# Questions for a nanobody on a flavodoxin-like surface

## The target and its site

What is the binder asked to hold? The target is a flavodoxin domain-containing protein from Neglectibacter timonensis, and the sequence here may be only one domain of it. Flavodoxin-type domains typically bind a flavin cofactor.

Target sequence: MKTLILYHSKTGFTERYAKWLAEALQGDCVPFQNRRKIDLSLYDRVVFGAGCHAGTIRKLKWLKDNLPKLAGKRVAVFCTGAMPPGSPEIERLLNGSFTPEEQNRLRAFYLWGGINYERMGLADRTLMSIFRKMLNKEQWEEQKEMAKAIAKSFDRTNPAYLEPLKEYLRADP

The binder is a nanobody, a single antibody domain that reaches its target mainly through three loops, CDR1, CDR2 and CDR3. Its residues are numbered straight along the chain shown, not by an antibody scheme.

Starting binder sequence: QVQLVESGGGLVQAEGSLRLSCLVSGDIFSLIGIGWYRQAPGKQREFVARIFFDVFIFYADSVRGRFTISKDNSKKTLYLQMGSLQPEDTAVYYCRLIGLDDYWGQGTQVTVSS

Predicted structure:
Amino acid sequence: MKTLILYHSKTGFTERYAKWLAEALQGDCVPFQNRRKIDLSLYDRVVFGAGCHAGTIRKLKWLKDNLPKLAGKRVAVFCTGAMPPGSPEIERLLNGSFTPEEQNRLRAFYLWGGINYERMGLADRTLMSIFRKMLNKEQWEEQKEMAKAIAKSFDRTNPAYLEPLKEYLRADP
Amino acid sequence: QVQLVESGGGLVQAEGSLRLSCLVSGDIFSLIGIGWYRQAPGKQREFVARIFFDVFIFYADSVRGRFTISKDNSKKTLYLQMGSLQPEDTAVYYCRLIGLDDYWGQGTQVTVSS
């Protein structure tokens, strides 16, 4: 059983999960910029990994455009983000990212990553600054705690978060 | 160039429901955030509900569980579904676009009678 792990990573968290997963599954780990060199017909399982950006999963259009070529294969998506597992924003992100028809053809997972302001681009950094300012103006404890949580770079990656994804990929048809 | 137009206000009895709409003109509806604020007579304007990045939704404690904020990006419209309305919800409700610049609508009156 041959596994492809294709990932897009700007700040490194998605890449780290992709490499951990490829080691665990003996899969081919390919960065998104090399996607045109891939022969999808060689793979039984396809994993697409990307970071979250302003309420979206990056590069998802590529995956959706290629879903017909993935018929009969087990398809998983993972996205990495700054929100702790169980946050309601995660469910809204995943539900907003896929139609019901697409959800029948793939399984999506959220992996806790982090924030790396030092590697973040200017536009993303500016949006985060505005978001943080608004959170700090609010008197509600939930918003104040979120503002503190995203104030500095942090890393919450943990290979244990891959276990449900590995179980899905290893499951019998 | 950016205009926000609220509608859907009116008079409603206590425990009733009302749905407010905010139509955003211009090309910036899907920016950072958008939300609802209200101002009761003699009081300061207060936060009601807000959406950031289409996924971060926040409510004031006084409306949590009774009000639902949502948006339709294709129609450039923000909604506030208000349920279990009480006289203390009486206020002018304002739509606010949050981004590089602040944009406010002119407001829509909501009056809840006993």
């Amino acid at each position: 059983m041959k596994t492809l792990i294709l990932y897009h990573s700007k700040t490194g968290f998605t890449e780290r999960y992709a490499k951990w997963l490829a080691e665990a599954l003996q899969g081919d780990c390919v960065p998104f910029q090399n996607r045109r060199k891939i022969d999808l017909s060689l793979y039984d399982r396809v994993v697409f990994g990307a970071g979250c950006h302003a309420g979206t999963i990056r590069k998802l259009k590529w995956l959706k455009d290629n879903l017909p070529k993935l018929a009969g294969k087990r398809v998983a998506v993972f996205c990495t983000g700054a929100m702790p597992p169980g946050s309601p924003e995660i469910e809204r992100l995943l539900n907003g990212s896929f139609t019901p028809e697409e959800q029948n053809r793939l399984r999506a997972f959220y992996l806790w990553g982090g924030i790396n302001y030092e590697r973040m681009g200017l536009a993303d950094r500016t949006l985060m600054s505005i978001f943080r300012k608004m959170l700090n103006k609010e008197q509600w404890e939930e918003q104040k705690e979120m503002a503190k949580a995203i104030a500095k770079s942090f890393d919450r990656t943990n290979p244990a978060y891959l276990e449900p994804l590995k179980e899905y990929l290893r499951a019998d048809p | 160039q950016v205009q926000l137009v609220e509608s859907g206000g009116g008079l409603v009895q206590a425990e009733g429901s009302l749905r407010l709409s905010c139509l955003v003109s211009g090309d910036i509806f899907s920016l950072i955030g958008i939300g609802w604020y209200r101002q009761a007579p003699g009081k300061q304007r207060e936060f009601v509900a807000r959406i950031f990045f289409d996924v971060f939704i926040f409510y004031a404690d006084s409306v949590r569980g009774r009000f639902t904020i949502s948006k339709d990006n294709s129609k450039k419209t923000l909604y506030l579904q208000m349920g279990s309305l009480q006289p203390e919800d009486t206020a002018v409700y304002y739509c606010r676009l949050i981004g590089l610049d602040d944009y406010w609508g002119q407001g829509t009156q909501v009056t809840v009678s006993s």

Where does it sit? The modelled site is mostly helical. Leu127, Ile130, Phe131 and Met134 of the target form a greasy strip, with Leu135, Gln143 and Met146 nearby. Gly55, Met83, Glu89, Arg92 and Leu93 lie to one side. Charge comes from Lys133, Lys137 and Glu138, and Trp140 adds a broad aromatic surface.

In the starting design, CDR2 does most of the work. The binder's Phe52, Phe53, Phe56 and Phe58 all pack against this surface, while its Arg50 forms a salt bridge with the target's Glu138. The structures and binding effects here are all computed; none has been measured.

Each design below is compared with the parent sequence, meaning the best design so far.

## The far end of CDR2

What do p.Phe58Leu and p.Tyr59Trp, made together, do to binding?

Prediction: they weaken it, by a large margin, and the parent sequence stays. In the parent, Phe58 packs on the target's Leu135, Gln143 and Met146, while Tyr59 has no steady contact. With both mutations, the model finds no dependable placement for the binder. Losing the aromatic ring at 58 may matter, but this pair cannot separate the two changes.

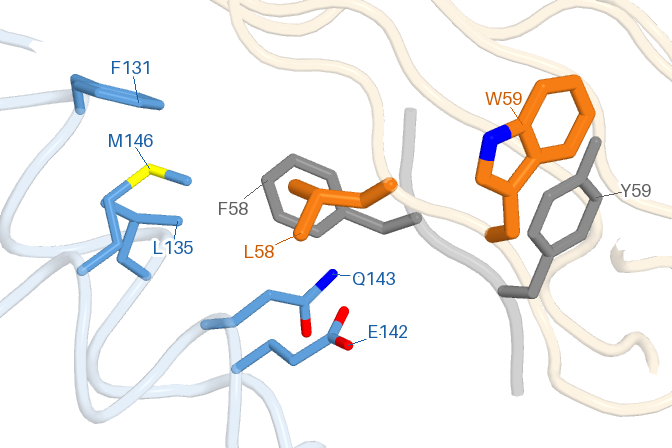
Close-up of p.Phe58Leu and p.Tyr59Trp, with the old side chains gray, the new ones orange and target residues including Leu135, Gln143 and Met146 blue. In every panel, a dashed line is a polar contact in that particular model; the text goes by what most predictions agree on, which may be fewer bonds.

Would p.Phe58Ser alone strengthen how the binder grips the target?

Prediction: no, it greatly weakens the grip, and the parent is kept. The same three target residues lose their aromatic partner, and the modelled complex is again unreliable. Serine is small and polar, so it probably cannot fill the space beside Leu135 and Met146.

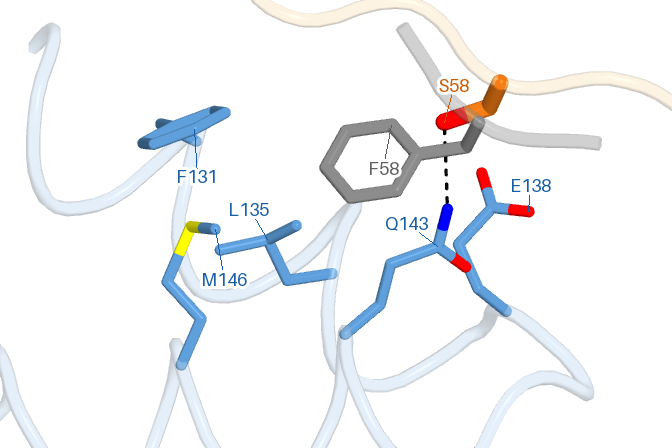
Close-up of p.Phe58Ser beside the target's Leu135, Gln143 and Met146.

## CDR1 and the middle of CDR2

Can I order p.Ile32Asn with p.Val55Phe without worrying about losing binding?

Prediction: no, binding likely drops sharply, so the parent sequence stands. Ile32, in CDR1, packs on the target's Leu127 and Ile130. Val55, in CDR2, packs on Gly55, Arg92 and Leu93, and its backbone hydrogen-bonds to Arg92. The double mutant has no trustworthy pose. Polar asparagine suits a greasy patch poorly and phenylalanine is much bulkier than valine, but which change does the harm remains open.

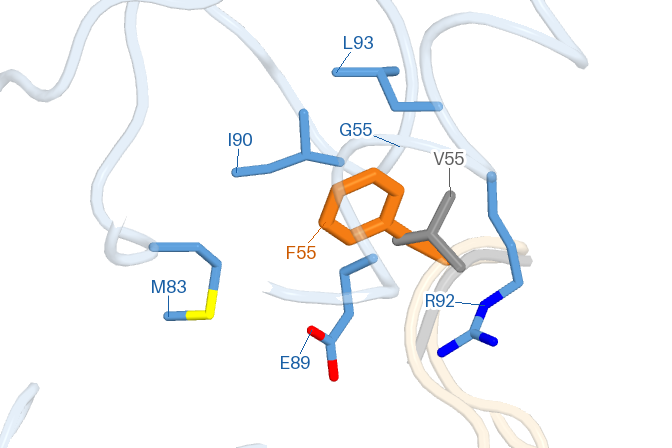
Close-up of p.Val55Phe, laid onto the earlier design's pose, near the target's Gly55, Arg92 and Leu93.

If the binder carried p.Phe52Leu and p.Val55Gly, would its binding to the target get stronger?

Prediction: no, it would weaken instead, and by a lot; the parent is unchanged. Phe52 packs on the target's Phe131 and Met134, and Val55 holds the Gly55, Arg92 and Leu93 side. Both replacements are smaller, so lost packing is a reasonable inference. The model cannot place this design with confidence, and the pair does not show which loss counts more.

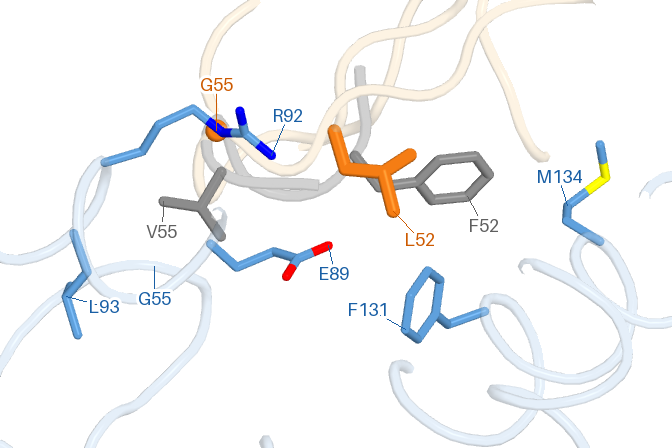
Close-up of p.Val55Gly and p.Phe52Leu, laid onto the earlier design's pose, near the target's Arg92, Leu93, Phe131 and Met134.

Would the p.Phe58Met variant be preferred over the parent sequence for engaging the target?

Prediction: no, the parent binds far better and is carried on. Methionine is greasy and fairly long, yet the predicted complex still fails to settle against Leu135, Gln143 and Met146. Serine alone fails here too, as does leucine alongside the change at 59. The likely inference is that this spot needs an aromatic ring, not just any greasy side chain.

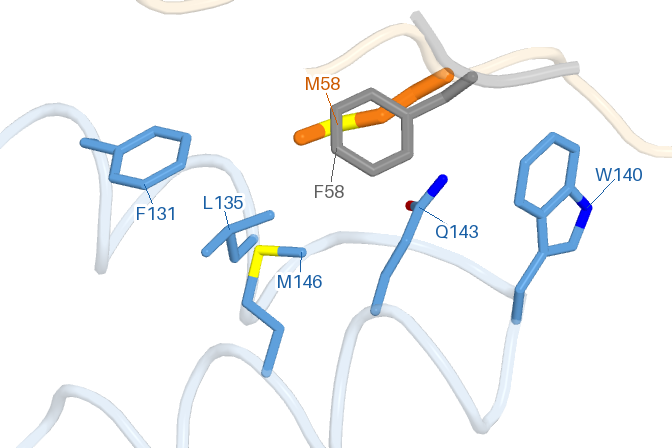
Close-up of p.Phe58Met beside the target's Leu135, Gln143 and Met146.

## Where CDR1 and CDR3 meet the helices

Verdict on p.Ile32His with p.Gly99Asp?

Prediction: beneficial, by a large margin, and this design becomes the parent sequence. Residue 32 gives up Leu127 and Ile130 and packs on the target's Ala54. In CDR3, Asp99 gains a hydrogen bond from its backbone to Lys133. The binder's unchanged Phe29 now packs on Ala123, Thr126 and Leu127, while Phe58 loses Leu135 and Met146. The gains around Phe29 and residue 99 may outweigh those losses, but neither mutation can claim the credit alone.

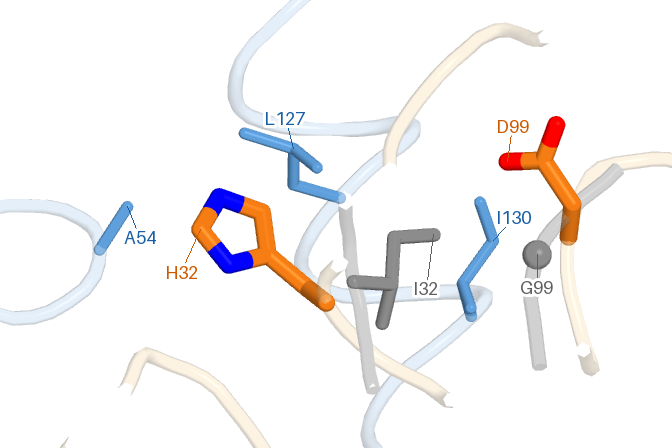
Close-up of p.Ile32His and p.Gly99Asp, with the target's Ala54, Leu127 and Ile130 drawn.

What does p.Leu100Glu, also in CDR3, do to binding?

Prediction: it weakens binding severely, and the parent stays. Leu100 only grazes the target's Thr126, Ile130 and Lys133, and Glu100 grazes the same three. The contact list therefore does not explain so large a drop. One possible reason is that a charged side chain is poorly suited to a place beside Ile130.

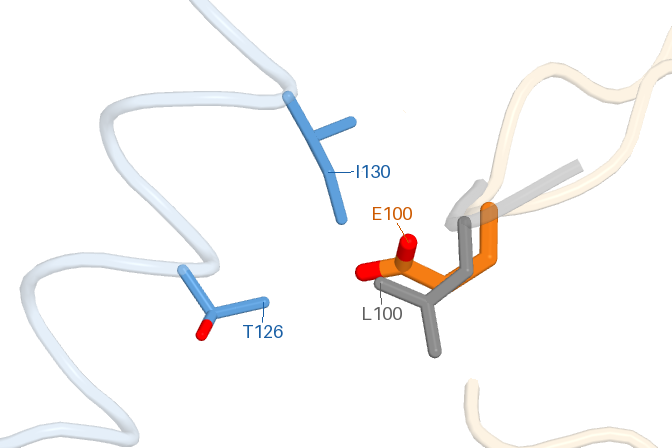
Close-up of p.Leu100Glu near the target's Thr126 and Ile130.

## The aromatic face of CDR2 and its flanks

Would p.Phe52His and p.Phe56Arg strengthen how the binder grips the target?

Prediction: no, they weaken the grip by a wide margin, and the parent is retained. Phe52 packs on the target's Ile130, Phe131 and Met134; Phe56 packs on Met83, Glu89, Phe131 and Met146. With both replaced, no reliable pose emerges. Swapping two greasy rings for more polar side chains plausibly hurts this surface, though the shares are unknown.

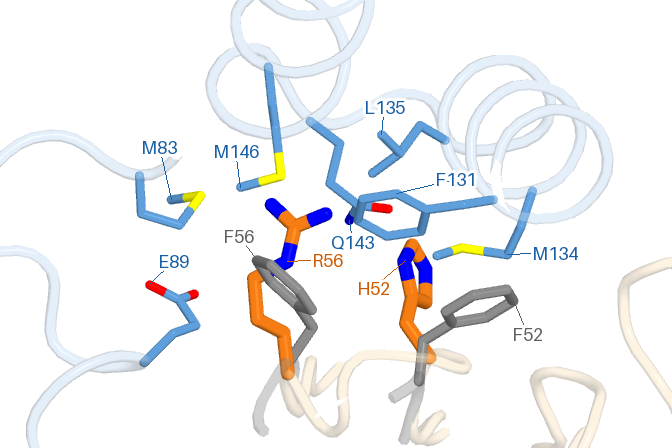
Close-up of p.Phe56Arg and p.Phe52His, laid onto the earlier design's pose, near the target's Met83, Glu89, Phe131 and Met134.

Can I order p.Leu31Phe with p.Val55Ile without worrying about losing binding?

Prediction: yes, binding should improve, and this design becomes the parent sequence. Residue 31, in CDR1, has no steady target contact before or after. Ile55 keeps valine's contacts with Gly55, Glu89, Arg92 and Leu93, keeps the backbone hydrogen bond to Arg92, and adds Met83. The slightly larger greasy side chain probably helps, but a contribution from Phe31 cannot be excluded.

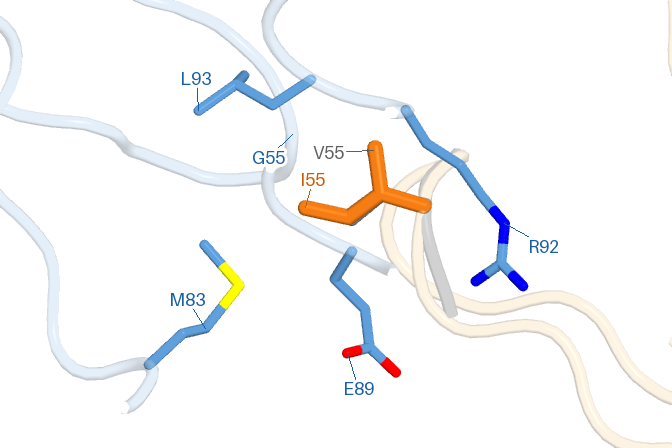
Close-up of p.Val55Ile near the target's Gly55, Met83, Glu89, Arg92 and Leu93.

If the binder carried p.Leu100Ala, would its binding to the target get stronger?

Prediction: no, it would weaken, and the parent is kept. Leu100 lightly touches Thr126 and Ile130; the smaller alanine touches only Ile130. With the glutamate result, this suggests that leucine's greasy bulk is useful here despite its slim contacts.

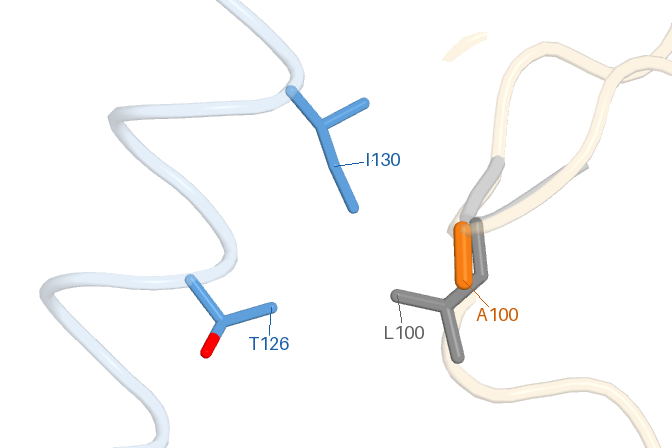
Close-up of p.Leu100Ala near the target's Thr126 and Ile130.

Would the variant with p.Phe29Val and p.Phe53Glu be preferred over the parent sequence for engaging the target?

Prediction: no, the parent binds better and remains. Phe29, in CDR1, packs on Thr126, Leu127 and Ile130, whereas Val29 only brushes Thr126 and Ile130. Phe53 packs on Ala54, Leu127 and Phe131; Glu53 keeps Ala54, with a side-chain hydrogen bond to its backbone, but loses the other two. Less greasy packing is the likely cost, shared between the mutations in unknown proportion.

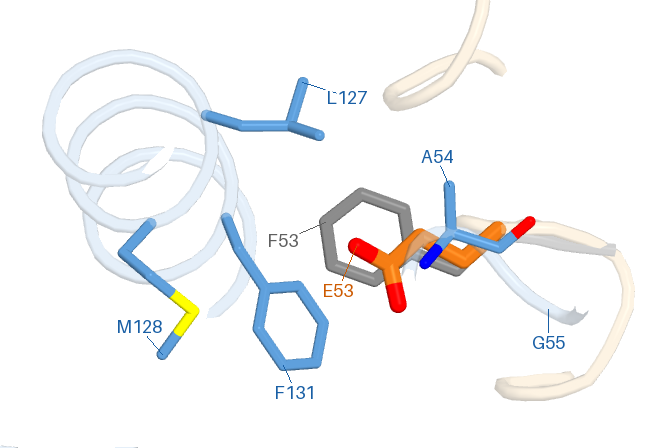
Close-up of p.Phe53Glu near the target's Ala54, Leu127 and Phe131.

Verdict on p.Arg50His, at the start of CDR2?

Prediction: neutral, so the parent sequence is unchanged. Arg50 packs on Met134 and forms a salt bridge with the target's Glu138. His50 packs on both residues without that salt bridge. The retained packing may compensate, which suggests the salt bridge is not essential.

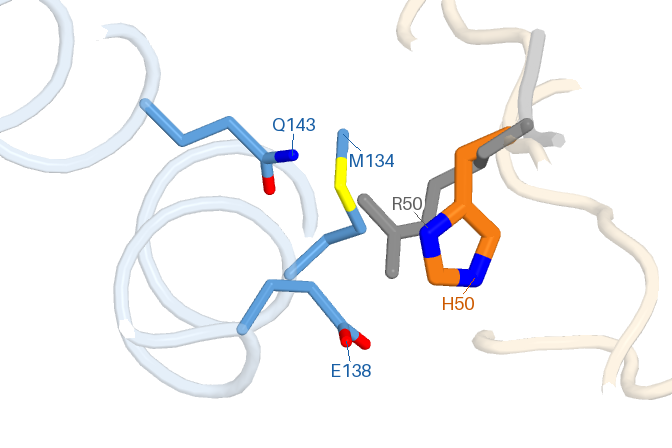
Close-up of p.Arg50His near the target's Met134, Glu138 and Gln143.

What do p.His32Gln and p.Phe56Gln do to binding?

Prediction: nothing notable; binding holds steady, and the parent stays. Gln32 still packs on Leu127. Gln56 keeps Glu89 and Phe131 but loses Met83 and Met146. Elsewhere, the binder's Phe53 gains Met128 and Phe58 gains Trp140, which may offset the loss. Together, at least, these two uncharged polar replacements are tolerated.

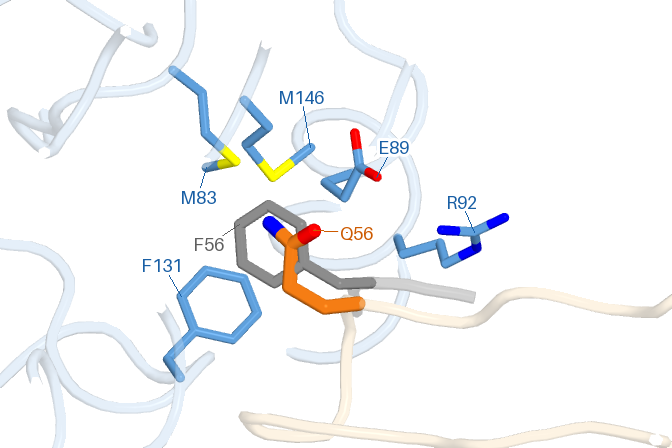
Close-up of p.Phe56Gln near the target's Met83, Glu89, Phe131 and Met146.

## Residue 55 and the base of CDR3

Would p.Ile55Arg and p.Arg96Asp strengthen how the binder grips the target?

Prediction: no, they weaken the grip greatly, and the parent is kept. Arg55 gains a salt bridge with Glu89 but loses Gly55, Met83, Arg92 and Leu93, along with the backbone hydrogen bond. In CDR3, Arg96 sits close to the like-charged Lys137, while Asp96 has no steady contact. The binder also adopts a different pose, so the damage cannot be pinned on one mutation. One salt bridge apparently does not repay the lost packing.

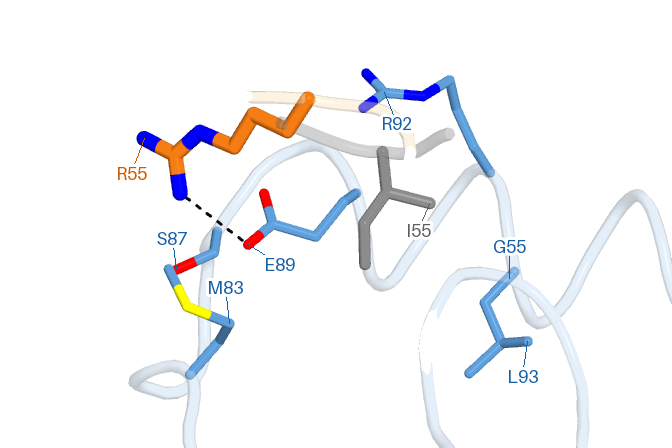
Close-up of p.Ile55Arg near the target's Gly55, Met83, Glu89, Arg92 and Leu93.

Can I order p.Arg96Leu without worrying about losing binding?

Prediction: yes, binding should improve by a large margin, and this design becomes the parent sequence. Leu96 packs on Lys137 instead of placing a second positive charge beside it. The binder's Ile98 also gains Lys137, and its Asp102 forms a salt bridge with Lys133. Relief from like-charge repulsion is a sensible inference.

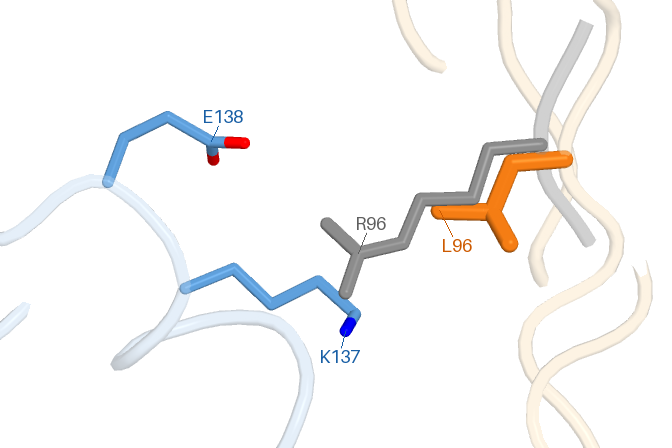
Close-up of p.Arg96Leu near the target's Lys137 and Glu138.

If the binder carried p.Ile55Met and p.Tyr59Phe, would its binding to the target get stronger?

Prediction: no, it would weaken, and the parent sequence stands. Met55 keeps Gly55, Glu89 and the backbone hydrogen bond to Arg92, but loses its packing on Met83, Arg92 and Leu93. Residue 59 grazes Trp140 either way. The poorer packing at 55 is the likelier cause, though the pair leaves some doubt.

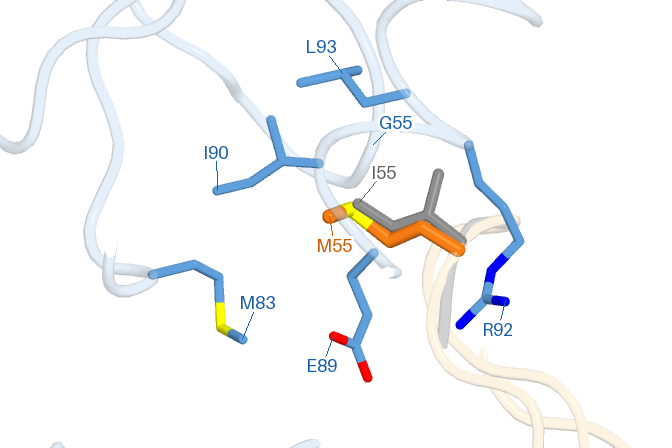
Close-up of p.Ile55Met near the target's Gly55, Met83, Glu89, Arg92 and Leu93.

## The whole interface

The best design overall is the one completed by p.Arg96Leu. Relative to the start, it carries p.Leu31Phe, p.Ile32His, p.Val55Ile, p.Arg96Leu and p.Gly99Asp, and its predicted binding is far better.

Final binder sequence: QVQLVESGGGLVQAEGSLRLSCLVSGDIFSFHGIGWYRQAPGKQREFVARIFFDIFIFYADSVRGRFTISKDNSKKTLYLQMGSLQPEDTAVYYCLLIDLDDYWGQGTQVTVSS

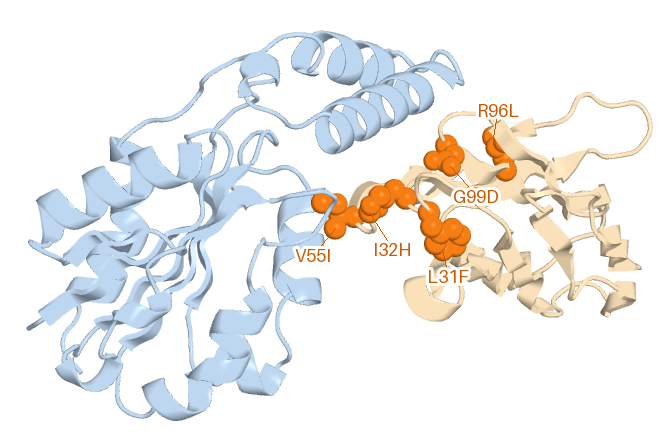
The whole final complex, with the target pale blue, the binder pale orange and the side chains that differ from the start shown as orange spheres.

## What this target wants from a binder

The predictions favor a greasy, largely aromatic CDR2 laid across the helices. Position 58 gives the clearest lesson: keep phenylalanine, since serine and methionine each fail alone. Phenylalanines at 52, 53 and 29 look valuable too, but their replacements were only tried in pairs. Position 56 is more forgiving, accepting glutamine alongside the change at 32.

At 55, the predictions favor isoleucine, which packs beside Met83, Arg92 and Leu93 while its backbone bonds to Arg92. Glycine, phenylalanine, arginine and methionine all appear in weaker designs, each with a partner mutation. In CDR3, they favor leucine at 100, where both alanine and glutamate do worse, and leucine at 96 rather than an arginine facing Lys137.

Polar contacts play a supporting part. Position 50 can lose its salt bridge with Glu138 if packing remains, while Asp99 and Asp102 meet the target's lysines, one through its backbone and the other through a salt bridge. What the predictions advise against is trading greasy contact for charge in the middle of the site, or placing positive charge beside Lys137.